# Editing a minibinder against an Mrr-like N-terminal domain

The target is a restriction system protein Mrr-like N-terminal domain-containing protein from Alphaproteobacteria, possibly just one domain of it. The site is a mostly helical surface rich in aromatic side chains, with a loop alongside.

Target sequence: MKREDFKKPVVDAIRLNGGRATIVQIAKYIWDNYETDIRAAGDVLYTWQYEMRWAGQALVDEGKISKTGRGVGVWHFPS

Starting binder, 77 residues: MNFTLEEMKEMLKKQIEAAAKEESAKDVIDFVEDQLEFYAELLKNSVSEEEFAKFADEIVDILKKILKENGKDDYLQ

Every structure and binding effect here is a computer prediction, and none is measured.

Initially, the binder's N-terminal loop rests on the target's Trp31 and Trp48, and its first helix runs past the target's Tyr46 and Tyr50. Its second helix meets the target's Val24, Ala27, Gln49, Arg53 and Gly71.

## The N-terminal loop and the helical scaffold

Round 1 combines F3I, E37M and F38Q, and the predicted effect is negative. Before the edits, binder Phe3 lies against target Trp31, binder Glu37 against target Gly71, and binder Phe38 across target Val24, Ala27 and Gln49. Afterwards, the model cannot place the binder reliably. Losing two aromatic rings plausibly costs packing, though no edit is isolated.

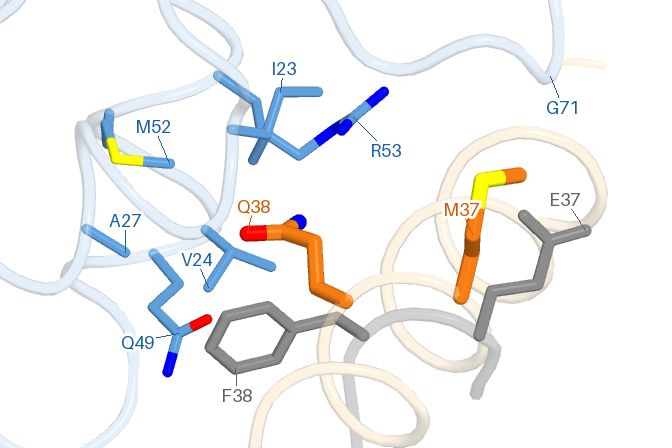
F38Q and E37M near target Val24, Ala27, Gln49 and Gly71, with old side chains gray, new ones orange and target residues blue. In every panel, a dashed line is a polar contact in that particular model; the discussion ignores those that don't recur across predictions.

Round 2 tries F3K, M11P and L42F, which is inferior by the score. Binder Phe3 and Met11 originally contact target Trp31 and Tyr46 respectively, while binder Leu42 only grazes target Lys28. The variant has no dependable placement. Proline inside a helix and a charge replacing an aromatic ring are both reasonable suspects.

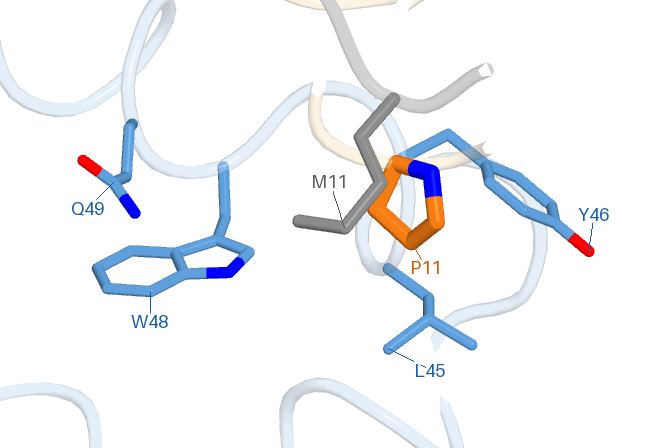
M11P beside target Leu45, Tyr46, Trp48 and Gln49.

In round 3, D57E has a neutral predicted effect. Neither acid makes lasting contact with the target from this position in the binder's third helix, and the charge is conserved. The edit is not kept.

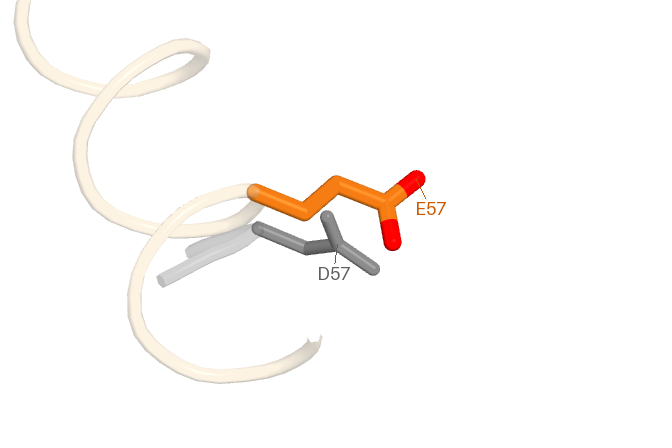
D57E, with no target residue close enough to draw.

## Around target Tyr46, Gln49 and Tyr50

Round 4 makes A19F, leaving the design less likely to bind, by the model. Binder Ala19 sits against target Tyr50, and with phenylalanine there is no convincing complex. The likely reading is that this space fits a methyl group but not a ring.

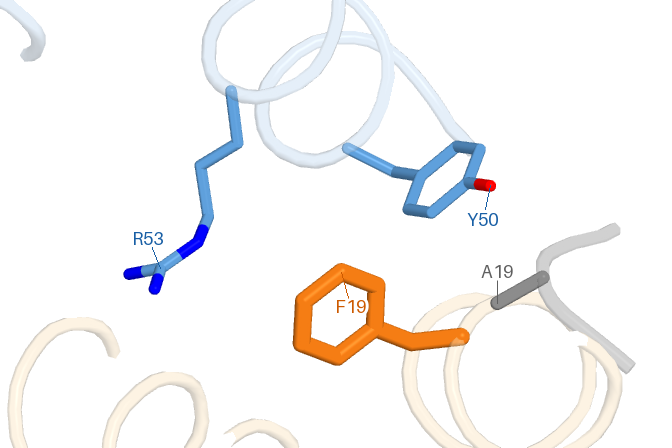
A19F next to target Tyr50 and Arg53.

For Y39L, in round 5, the predicted effect is negative. Binder Tyr39 hydrogen-bonds to target Gln49, which a leucine side chain cannot do. The variant's placement is uncertain, so the cost could lie in the hydroxyl, the ring's reach or both.

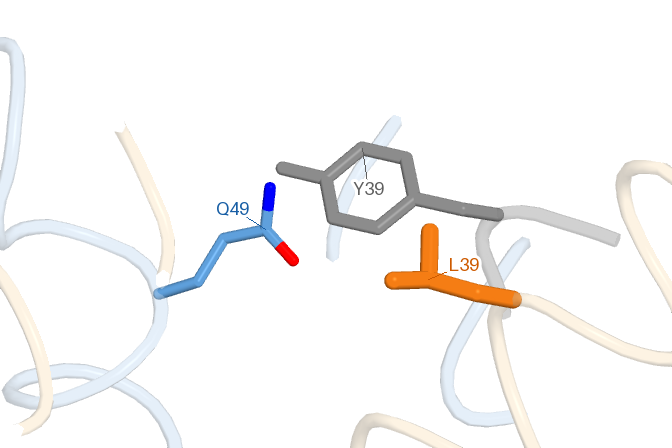
Y39L and target Gln49.

Round 6 brings together F3I, A19F and Q35I and is inferior by the score. Besides altering contacts with target Trp31 and Tyr50, it removes binder Gln35, which hydrogen-bonds to target Gln49 and Arg53. No trustworthy arrangement emerges. Since A19F is unfavorable alone, this says little about the other edits.

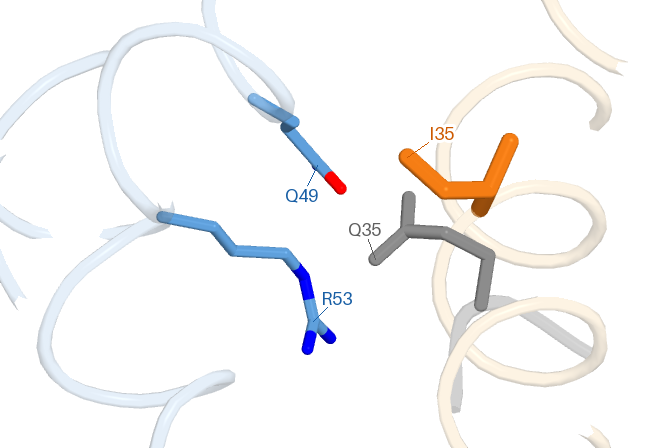
Q35I with target Gln49 and Arg53.

With A18T, round 7 gives a design that is less likely to bind, by the model. Binder Ala18 touches target Tyr50, but the threonine variant cannot be positioned with confidence. Threonine adds a branch and a hydroxyl, and the polar group may be poorly accommodated against the ring.

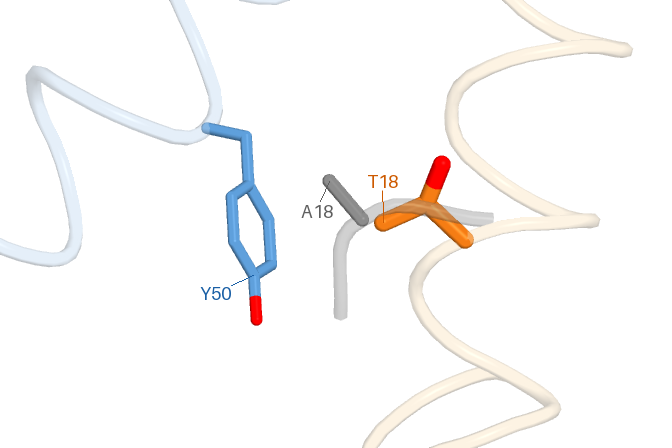
A18T beside target Tyr50.

Round 8 tests M1I, A18E and Q35D, with a negative predicted effect. Binder Met1 normally lies on target Trp31 and Trp48, and the variant's contacts are unresolved. Each edit has a possible cost: isoleucine is stiffer than methionine, glutamate brings charge to target Tyr50, and aspartate may fall short of target Gln49 and Arg53.

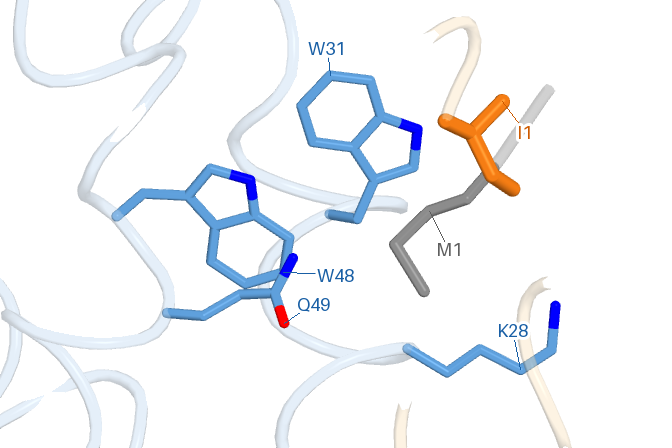
M1I among target Lys28, Trp31, Trp48 and Gln49.

The round 9 variant, E10K, M11R and E22M, is inferior by the score. Binder Glu10 and Met11 start out against target Tyr46. Binder Glu22 forms a salt bridge with target Arg3 and a hydrogen bond with target Tyr50. Methionine cannot replace that carboxylate, and arginine may suit the Tyr46 patch poorly, but there is no reliable complex to confirm either idea.

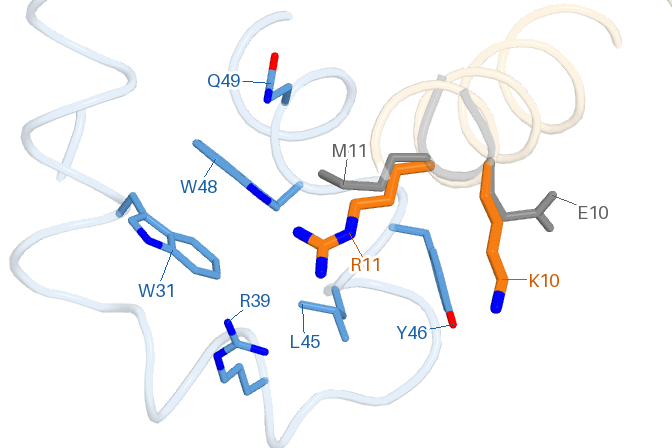
M11R and E10K, overlaid on the earlier design's pose, near target Leu45, Tyr46 and Trp48.

Round 10 introduces E10Y, Q15K and E22F, and the predicted effect is negative. Binder Gln15 hydrogen-bonds to the backbone of target Tyr46 and leans on target Thr47 and Tyr50. Removing this amide along with binder Glu22 probably strips the first helix of polar anchors, although the new contacts cannot be read.

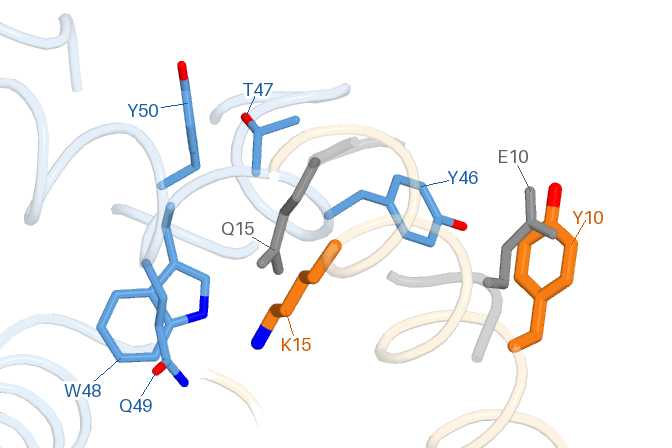
Q15K and E10Y along target Tyr46, Thr47 and Tyr50.

In round 11, E22M, F31S and D34N make the design less likely to bind, by the model. Binder Phe31 covers target Tyr50 and Arg53, and binder Asp34 touches target Gly71. The variant settles into no clear binding mode. Serine offers far less surface than phenylalanine, but two acids disappear too, so the cause stays open.

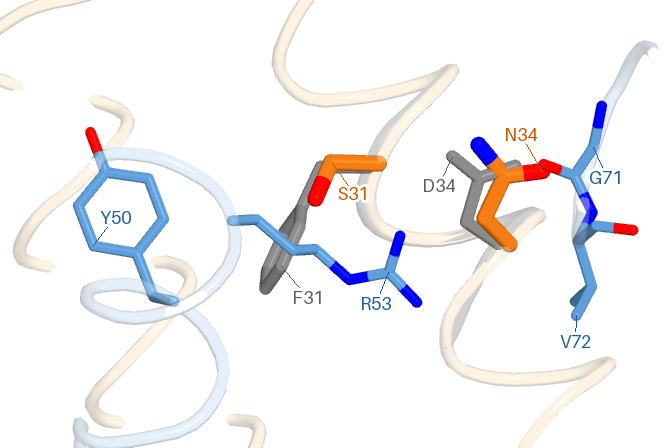
D34N and F31S, overlaid on the earlier design's pose, with target Tyr50, Arg53, Gly71 and Val72.

Round 12 is Q35E alone, which is inferior by the score. Binder Gln35 links target Gln49 and Arg53, whereas the glutamate variant docks without confidence. An acid looks attractive beside arginine, but an amide can both donate and accept hydrogen bonds and is cheaper to desolvate, which may matter more here. The starting sequence remains the best design so far.

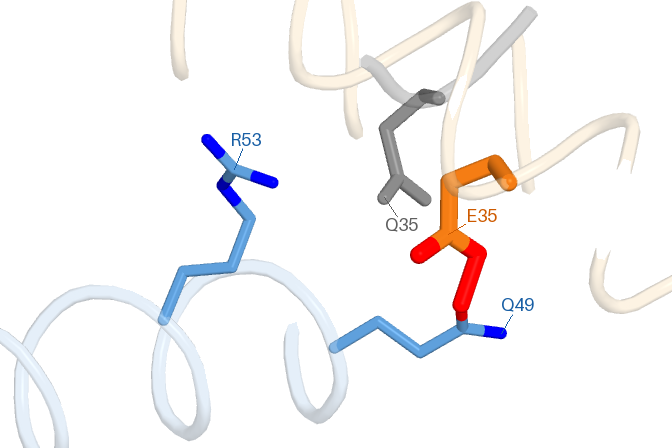
Q35E beside target Gln49 and Arg53.

## From target Tyr50 to the Gly71 loop

Round 13 makes E23Q, and the predicted effect is strongly positive. Binder residue 23 hydrogen-bonds to target Tyr50 both before and after. The gains appear elsewhere: binder Met1 reaches target Ala27, binder Asp34 meets target Arg70, and binder Glu37 hydrogen-bonds to the backbone of target Gly71.

The local contact does not explain so large a change. One possibility is that removing a charge next to binder Glu22 eases repulsion and lets the whole binder seat better. This becomes the best design so far.

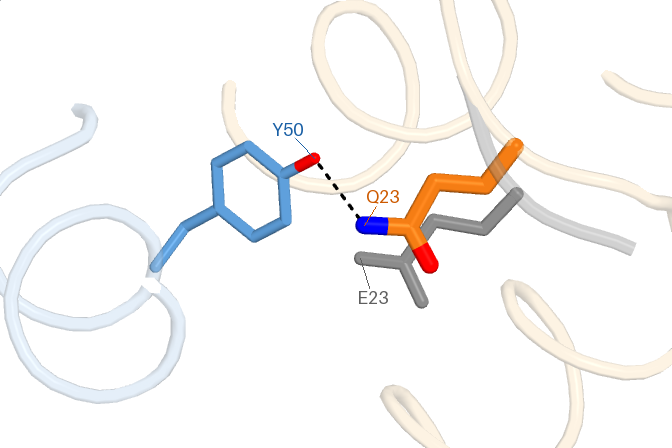
E23Q and target Tyr50.

Round 14 adds E10A, K14A and D73G, and is about level by the score. Binder Glu10 by now only brushes target Tyr46, while binder Lys14 rests on it. Both alanines contact that ring, suggesting that the long charged side chains are dispensable. Binder residue 73 has no persistent contact in either form. None of these edits is kept.

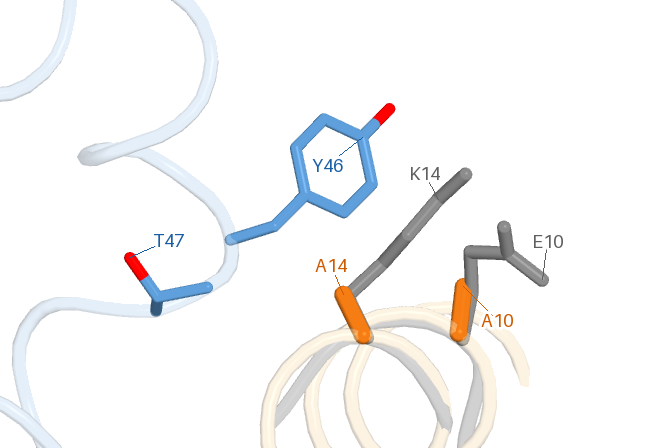
K14A and E10A near target Tyr46 and Thr47.

With K14A, A18V and S46T, the round 15 design is more likely to bind, by the model. Binder residue 14 goes from resting on target Tyr46 to skimming Tyr46 and Thr47, and binder residue 46 still has no stable contact. Binder Val18 retains alanine's contact with target Tyr50, and binder Gln15 gains a hydrogen bond to that tyrosine's backbone.

Valine has nearly the shape of threonine, which suggests that round 7's problem is polarity more than size. However, the background differs and valine is not tested alone. All three edits join the best design so far.

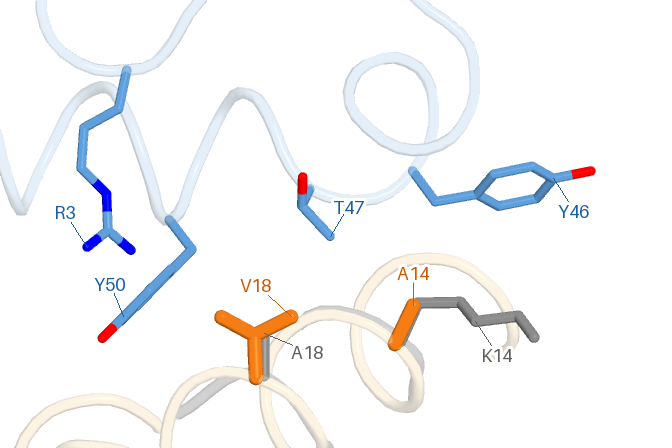
A18V and K14A with target Arg3, Tyr46, Thr47 and Tyr50.

Round 16 applies D27K, E37A and L43V, and the result is superior by the score. Binder Ala37 still touches target Gly71, but gives up glutamate's hydrogen bond to that backbone and its contact with target Val72. Binder Asp34 now bonds to the Gly71 backbone instead. Binder Met1 and Phe3 gain contacts with target Lys28 and Trp48 respectively, while binder Gln15 loses its bond to target Tyr46.

Binder positions 27 and 43 make no sustained target contact before or after, so any contribution is presumably indirect, through charge or helix packing. Credit cannot be divided, and all three edits are kept.

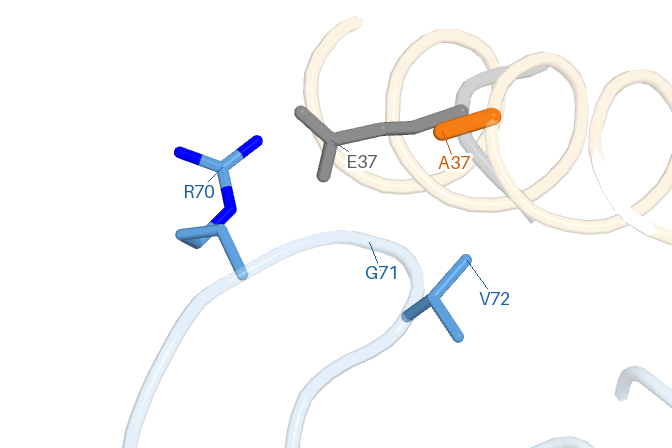
E37A beside target Arg70, Gly71 and Val72.

## The whole interface

The best design overall carries K14A, A18V, E23Q, D27K, E37A, L43V and S46T. By the model, it is far more likely to bind than the start.

Final sequence: MNFTLEEMKEMLKAQIEVAAKEQSAKKVIDFVEDQLAFYAELVKNTVSEEEFAKFADEIVDILKKILKENGKDDYLQ

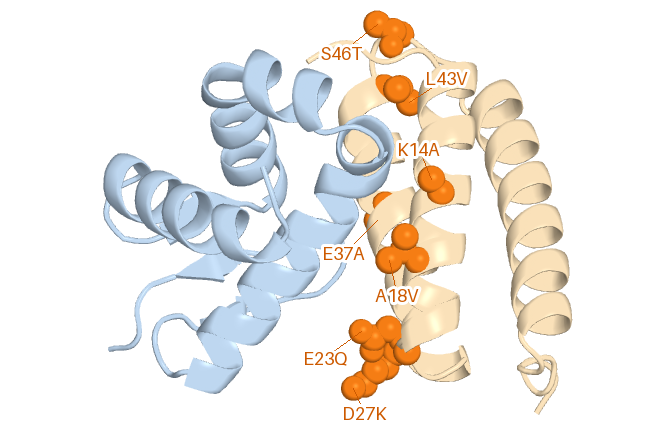
The final complex, with the target pale blue, the binder pale orange and side chains that differ from the start as orange spheres.

The predictions favor a binder that surrounds target Tyr50. That means compact nonpolar side chains at binder positions 18 and 19, an aromatic ring at 31, and hydrogen-bonding partners at 15, 22 and 23. The clearest preferences come from single edits: glutamine over glutamate at binder positions 23 and 35, alanine over phenylalanine at 19, alanine over threonine at 18, and tyrosine over leucine at 39, facing target Gln49.

Less directly, the models favor hydrophobic cover from binder Met1 and Phe3 on the target's Trp31 and Trp48, binder Met11 on target Tyr46, and binder Phe38 on target Ile23, Val24 and Ala27. Acids fit where they form modelled salt bridges: binder Glu22 with target Arg3, and binder Asp30, Glu33 and Asp34 with target Arg70. Alanine appears sufficient at binder positions 14 and 37.

On the binder, the predictions argue against a bulky ring at 19, polar groups at 18 and negative charge at 23 or 35. More tentatively, they also disfavor proline in the first helix and the loss of the interface phenylalanines.